A protein surface that mixes nonpolar side chains, charged groups and exposed backbone poses a chemical problem. Covering the nonpolar parts is favorable, but each polar group stripped of its water needs a new partner. The site considered here, on an ANTAR domain-containing protein from Streptomyces, presented such a mixture across helices and a short loop, and the binder was a nanobody. All structures, and the direction of every change in binding, came from computation and were not checked by experiment.

Target sequence: MTSEASERRAVQEPYEAELSKTRLEDENLQLKQAVLSHATVDQAIGVIVALGGLAPGRSWDVLREVSQRTNIKLRHVAELIIDWAQTGDLPRDIREELESRLRQAKCRVGGGNGAP

Starting nanobody: QVQLVETGGGLVQPGGSLRLSCTASGFTFSHSFMNWVRQAPGKGLEWLSGISSNGKSIYYADSVKGRFTISRDNAKNTLYLQMNSLQPDDTAVYFCAKGRPVIDASGRLIVIPDYWGQGTQVTVSS

This is the structural model for those sequences.
């Protein structure tokens, strides 16, 4: 054990530097993916704000409710909405749910503070 | 620059058929919702049909459903309209249109034309 530990320490400094670099590169990629994931949801909220004429909070509620009622992950719903804004394509089930949520949200435009 | 060029119009007798083509350039055709619209003499624009970028969602106005068929060939950047059972009130200039998605005041997801070509004349008369 001690001899094996000494051999590992003697070789370990270049090896640990390479592992640390790889770990930092992996963490950097994971951080970029996390930022891009939040950006994707924020972009979809922005689509709903810009095209739907809803405040950001209400637009977030629409997006969240579509995800909840379709049982589709929030990020994937956001990606689909962004794609729709470019292409006009949206799966029928998600289109119908999004339209229902938008209709309800627009009927309550100017609604009270603190109420969804 | 977006360009849409319609061809295939002409004079046809009632009950006849025509196939319109629209060649697109200056944008990514395979990523765009595409439409046919027409304008009869002295009238406004009438939306006829739309097709999603991948061709899986297809929509028709009631006035042409069952008689007209929209299709697309993304490899050739071309949109088509097969028109059957043509009648004199189908006489119009027919336009190919690139769509842009919007949300209307009632919360519906709609596609509005934002570019169209010069059009091709279709005349149905005896």

Residues are numbered sequentially along each chain, without an antibody numbering scheme. At the start, the nanobody's Phe33, in CDR1, made a backbone hydrogen bond with target Thr87 and rested on target Gly88. In CDR2, Ser52 and Ser53 hydrogen-bonded to target Asp89. CDR3 placed Pro101, Ile103 and Leu109 around target Trp84. Each mutant was made from the running best, initially this design, and compared with it.

The first mutant changed serine 53 to glycine and valine 111 to tyrosine. Predicted binding was far stronger. Binder Val111 had made no steady contact, whereas Tyr111 lay against target Trp84 and Gly88 and hydrogen-bonded to the target backbone at Trp84, Ala85 and Gly88. Tyrosine suits a mixed surface because it combines a broad ring with a polar hydroxyl. Binder Gly53 gave up the serine's bonds to target Asp89 and took over from binder Phe33 the backbone bond with target Thr87. The gain could not be divided between the replacements, and both entered the running best.

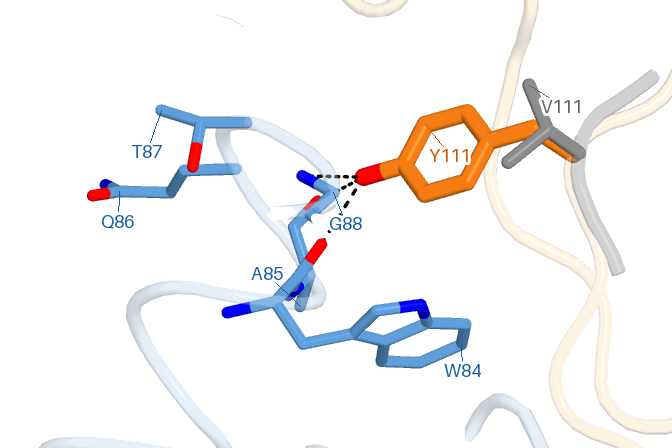
Valine 111 to tyrosine, with the old side chain in gray, the new one in orange, and target Trp84 through Gly88 in blue. Each close-up shows one of several predicted models, with close polar atoms joined by dashes; the text goes by what most predictions agree on, which may be fewer bonds.

Changing tyrosine 59 to serine together with aspartate 104 to glutamate left predicted binding about the same. Binder Tyr59 had leaned on target Arg95 and hydrogen-bonded to it, and the short serine kept no steady contact. Either acid at binder position 104 only grazed target Lys106. A new bond from binder Tyr111 to the backbone of target Thr87 may have offset the loss. Neither replacement was kept.

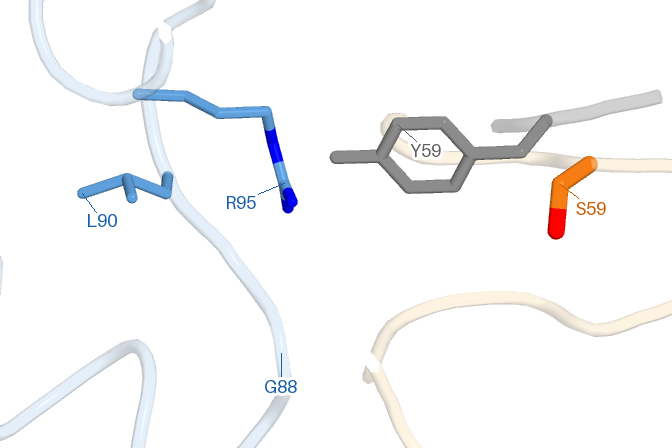
Tyrosine 59 to serine, beside target Gly88, Leu90 and Arg95.

With valine 102 to glutamate and isoleucine 110 to threonine, the nanobody was less likely to bind, by the model. Both positions only brushed target Trp84, before and after, although binder Tyr111 lost its bond to the backbone of target Ala85. The more polar side chains may have shifted CDR3, but the contacts did not show which one mattered. The running best was unchanged.

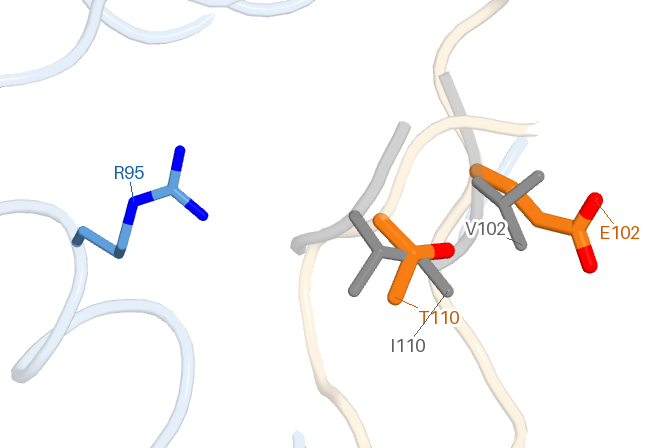
Isoleucine 110 to threonine and valine 102 to glutamate, with target Arg95.

The next mutant combined glycine 53 to leucine with leucine 109 to histidine. It was far less likely to bind, by the model, and was dropped. No reliable arrangement of the complex emerged, so only the old contacts offered clues. Binder Gly53 had met target Thr87 backbone to backbone, where a leucine might not fit. Binder Leu109 had nestled among target Trp84, Arg95, Leu98 and Glu99, where a polar ring could be a poor substitute for a hydrocarbon chain.

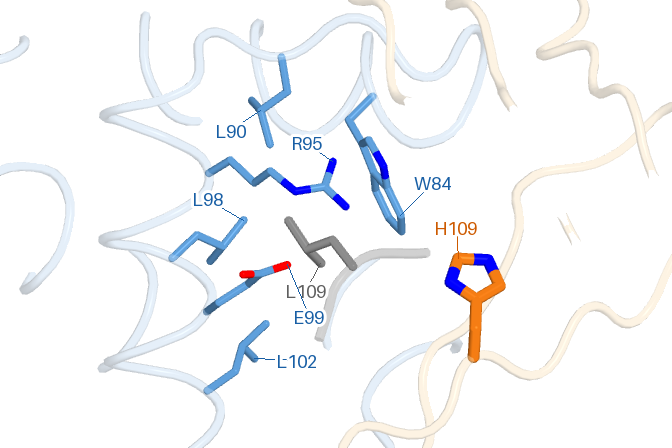
Leucine 109 to histidine, laid onto the earlier design's pose, among target Trp84, Arg95, Leu98 and Glu99.

Arginine 108 to methionine, made alone, weakened predicted binding. The binder's arginine had scarcely reached target Glu99, while methionine settled against it. Closer contact was therefore not enough. A likely reason was that opposite charges attract even across a gap, and the neutral methionine forfeited that attraction. Arginine was retained.

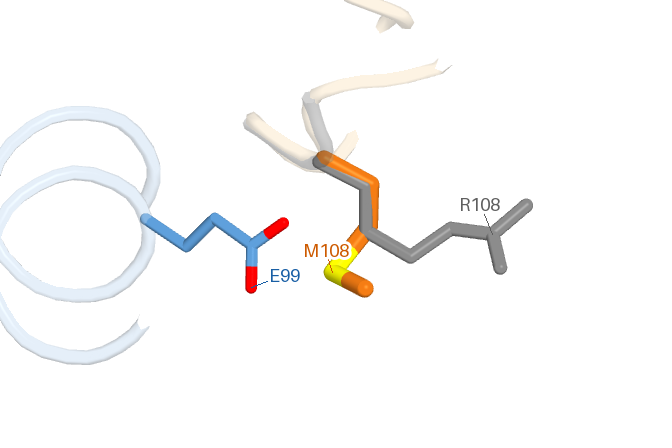
Arginine 108 to methionine, next to target Glu99.

Serine 52 to glycine came with asparagine 54 to lysine, and the pair made the nanobody more likely to bind, by the model. Binder Gly52 lost the serine's hydrogen bond to target Asp89 and only skimmed the loop. Binder Lys54 formed a salt bridge with target Asp83 and bonded through its backbone to target Asp89, previously the partner of the asparagine side chain. The backbones of binder Lys56 and Ser57 also gained bonds to that aspartate. Backbone amides are good donors to a carboxylate, and removing the serine side chain may have let CDR2 close around it. Neither replacement was tested alone, and both were carried forward.

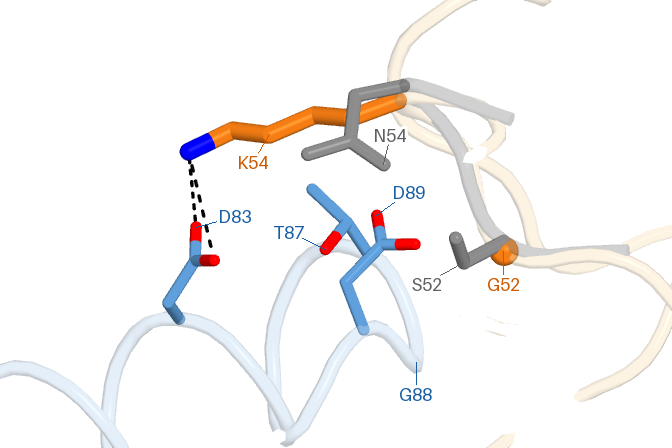
Asparagine 54 to lysine and serine 52 to glycine, facing target Asp83, Thr87, Gly88 and Asp89.

When glycine 52 to arginine was paired with isoleucine 103 to tryptophan, predicted binding became far weaker. The mutant could not be placed on the target with confidence. Binder Ile103 had fitted against the target's Leu51, Gly52, Trp84 and Leu102, a nonpolar patch that may have lacked room for an indole ring. Arginine at binder position 52 could equally have crowded the target loop. Both were discarded.

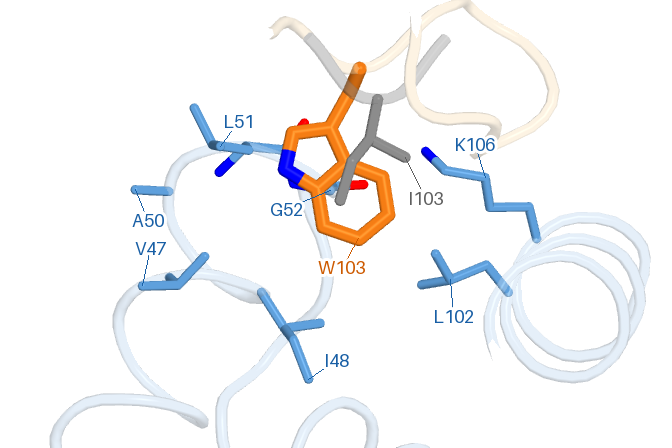
Isoleucine 103 to tryptophan, laid onto the earlier design's pose, near target Leu51, Gly52, Leu102 and Lys106.

A single replacement, leucine 109 to alanine, left the nanobody far less likely to bind, by the model. Alanine preserved the backbone hydrogen bonds to target Arg95 and Glu99 and still touched target Trp84, but the leucine's packing against target Leu98 and Glu99 was gone. Because alanine trims a side chain while sparing the backbone, this comparison pointed to the leucine's buried nonpolar bulk as a major contribution. Leucine stayed.

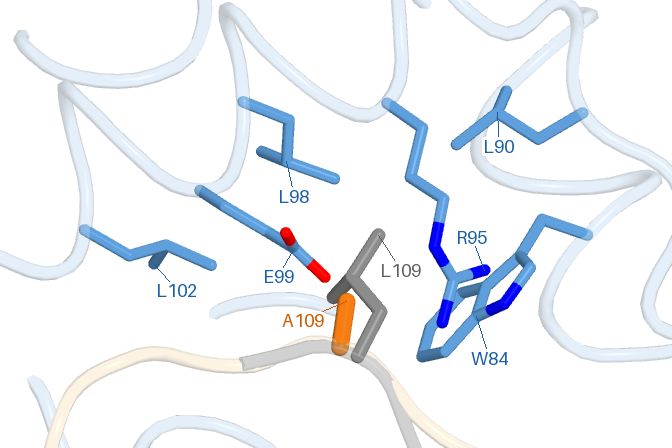
Leucine 109 to alanine, surrounded by target Trp84, Arg95, Leu98 and Glu99.

For lysine 54 to histidine with glycine 107 to histidine, predicted binding was much weaker. Binder His54 hydrogen-bonded to target Asp83 in place of the salt bridge, as would be expected of a mostly neutral side chain. Binder His107 pressed on target Leu102, Arg103 and Lys106, which glycine had hardly touched, and binder Ile103 lost contact with target Trp84. Lost charge, a displaced CDR3 or both could have been responsible, and the pair was not kept.

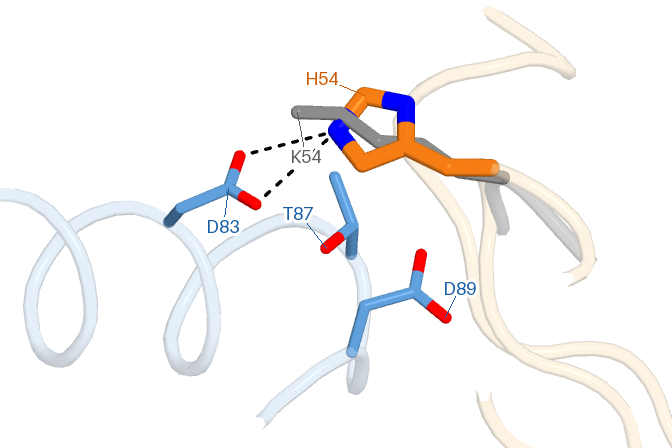
Lysine 54 to histidine, with target Asp83, Thr87 and Asp89.

Tyrosine 59 to isoleucine gave weaker predicted binding. The binder's ring had lain against target Arg95, and isoleucine found no steady partner. Yet serine had given up that contact at no net cost, in an earlier background and alongside another replacement. Lost packing was thus an incomplete explanation, and the surrounding residues or isoleucine's branched shape may have mattered. Tyrosine remained.

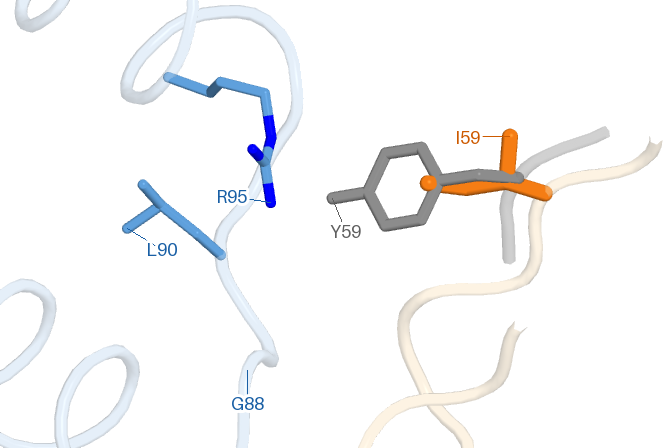
Tyrosine 59 to isoleucine, near target Gly88, Leu90 and Arg95.

The mutant carrying histidine 31 to leucine and proline 101 to tyrosine was far less likely to bind, by the model, and yielded no trustworthy complex. Binder His31 had been at the fringe, near target Gln86 and Thr87, while binder Pro101 had sat against target Leu51, Trp84 and Ala85. Exchanging a compact, rigid proline for a large aromatic residue plausibly disturbed both fit and loop shape, though its effect was not isolated. The running best stood.

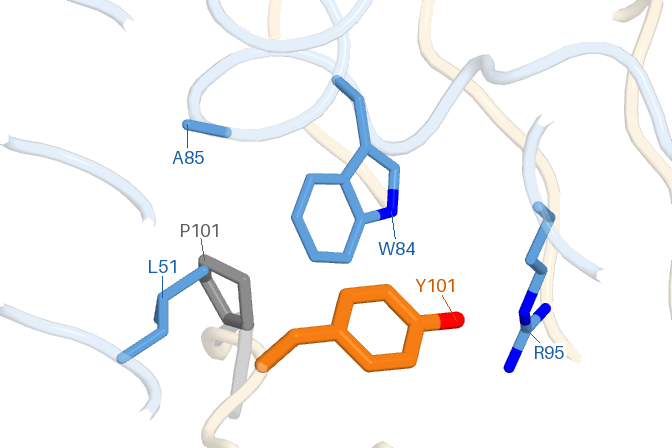
Proline 101 to tyrosine, with target Leu51, Trp84, Ala85 and Arg95.

Histidine 31 to glutamine and leucine 109 to arginine together weakened predicted binding greatly, and neither was kept. The nanobody's placement was again uncertain. In the old arrangement, arginine would have brought a charge against target Trp84 and Leu98. The histidine, alanine and arginine results were all consistent with a need for nonpolar bulk at binder position 109, although only alanine had been tested alone.

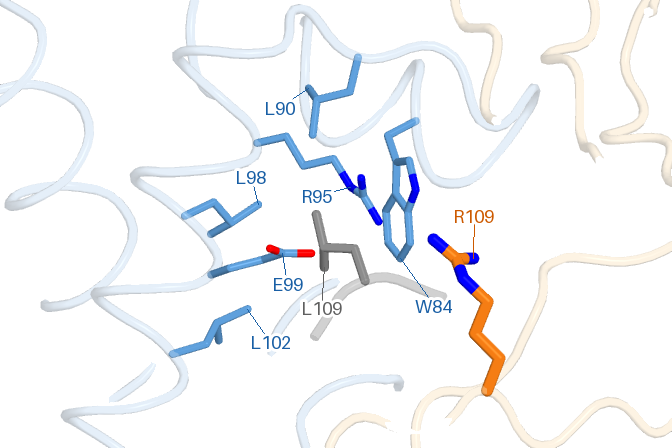
Leucine 109 to arginine, laid onto the earlier design's pose, among target Trp84, Arg95, Leu98 and Glu99.

Serine 32 to aspartate, combined with glycine 53 to glutamate, made binding far less likely, by the model. No dependable structure resulted. Binder Ser32 had lightly touched target Thr87, and the backbone of binder Gly53 had bonded to target Thr87 and Asp89. The new acids may have been repelled by target Asp83 and Asp89, or glutamate, like leucine before it, may have been too large. Both were set aside.

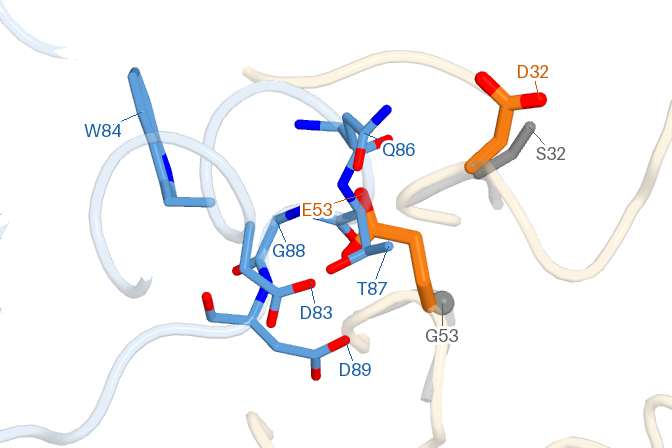
Glycine 53 to glutamate and serine 32 to aspartate, laid onto the earlier design's pose, near target Asp83, Thr87 and Asp89.

Another mutant changed histidine 31 to threonine and glycine 52 to asparagine. Its predicted binding was far weaker. Locally it gained contacts: binder Thr31 rested on target Thr87, and binder Asn52 touched target Gly88 and bonded to target Asp89. Elsewhere, however, the binder lost the Lys54 salt bridge, the Gly53 bond to target Asp89 and the Phe33 contact with target Gly88. The new contacts seemed to come at the expense of a better network, and the pair was dropped.

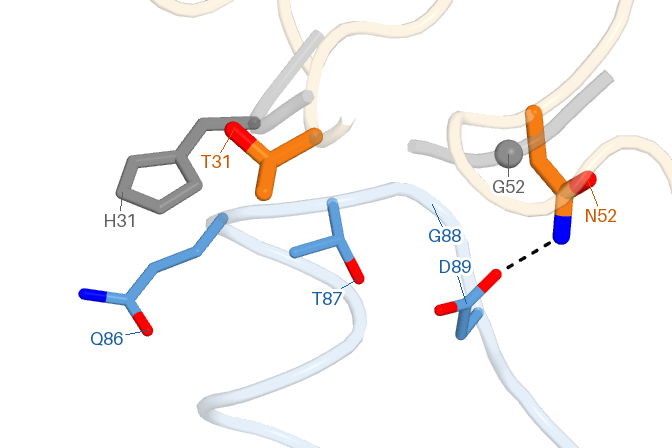
Glycine 52 to asparagine and histidine 31 to threonine, along target Gln86 through Asp89.

After histidine 31 to asparagine and serine 57 to leucine, the nanobody was much less likely to bind, by the model. Binder position 31 remained peripheral. Binder Ser57 had hydrogen-bonded to target Asp89 and the backbone of target Leu90, whereas leucine merely lay against the aspartate. Binder Lys56, Tyr59 and Ile103 also lost contacts. Covering a carboxylate while removing its donors was probably costly. Neither replacement went forward.

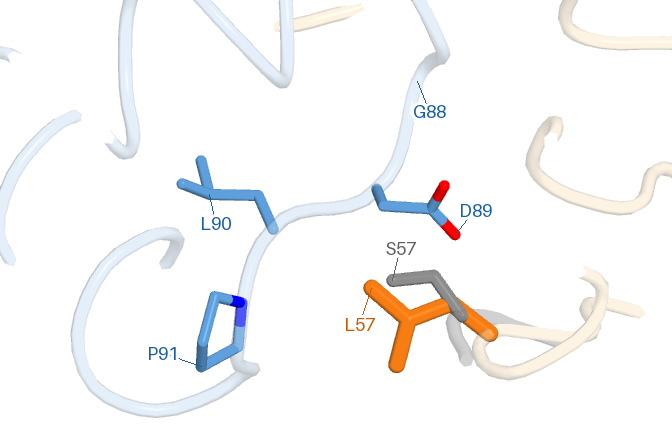
Serine 57 to leucine, beside target Gly88, Asp89, Leu90 and Pro91.

Valine 102 to serine, on its own, strengthened predicted binding. The valine had only brushed target Trp84, and serine made similarly faint contact with target Leu51 and Trp84. Binder Tyr111 gained a hydrogen bond to target Arg95, binder Lys56 replaced Lys54 in packing against target Asp89, and binder Pro101 drew away from target Leu51. The effect was probably indirect, and the contacts did not settle its cause. Polarity alone seemed insufficient, since the mutant with glutamate here had fared worse. Serine joined the running best.

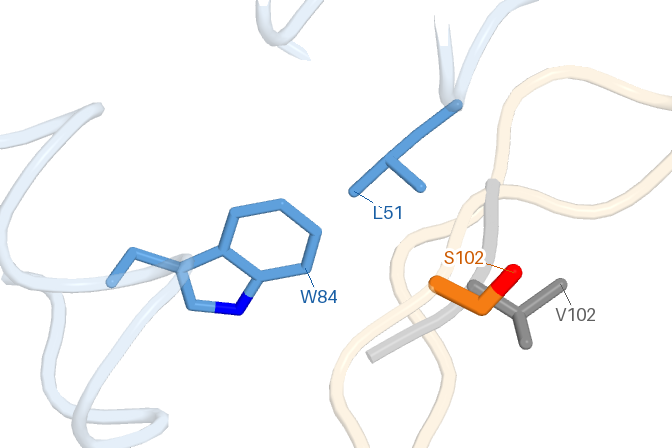
Valine 102 to serine, with target Leu51 and Trp84.

That mutant was the best overall, with far stronger predicted binding than the start and a confidently modelled interface. It differed from the starting nanobody in carrying Gly52, Gly53, Lys54, Ser102 and Tyr111.

Final nanobody: QVQLVETGGGLVQPGGSLRLSCTASGFTFSHSFMNWVRQAPGKGLEWLSGIGGKGKSIYYADSVKGRFTISRDNAKNTLYLQMNSLQPDDTAVYFCAKGRPSIDASGRLIYIPDYWGQGTQVTVSS

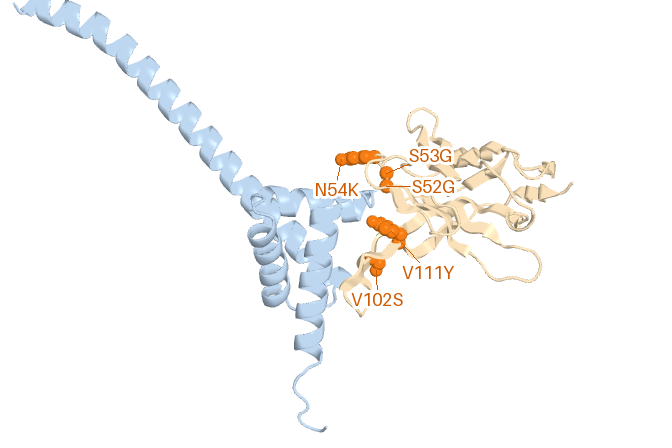
The whole final complex, with the target in pale blue, the binder in pale orange, and side chains that differ from the start as orange spheres.

Around target Trp84, the predictions favored closely fitted nonpolar side chains from the binder: compact Pro101, Ile103 and, on the clearest evidence, full-sized Leu109, with Tyr111 supplying both a ring and hydrogen bonds. At the target loop, they favored glycines at binder positions 52 and 53, CDR2 backbone gathered around target Asp89, a small hydroxyl at binder position 57, and a positive charge at binder position 54 facing target Asp83. The binder's Tyr59, Ser102 and Arg108 played supporting roles. The predictions disfavored shrinking binder Leu109 and, on evidence from paired replacements, making it polar, enlarging binder positions 101, 103 or 107, or putting bulk or negative charge against the target loop.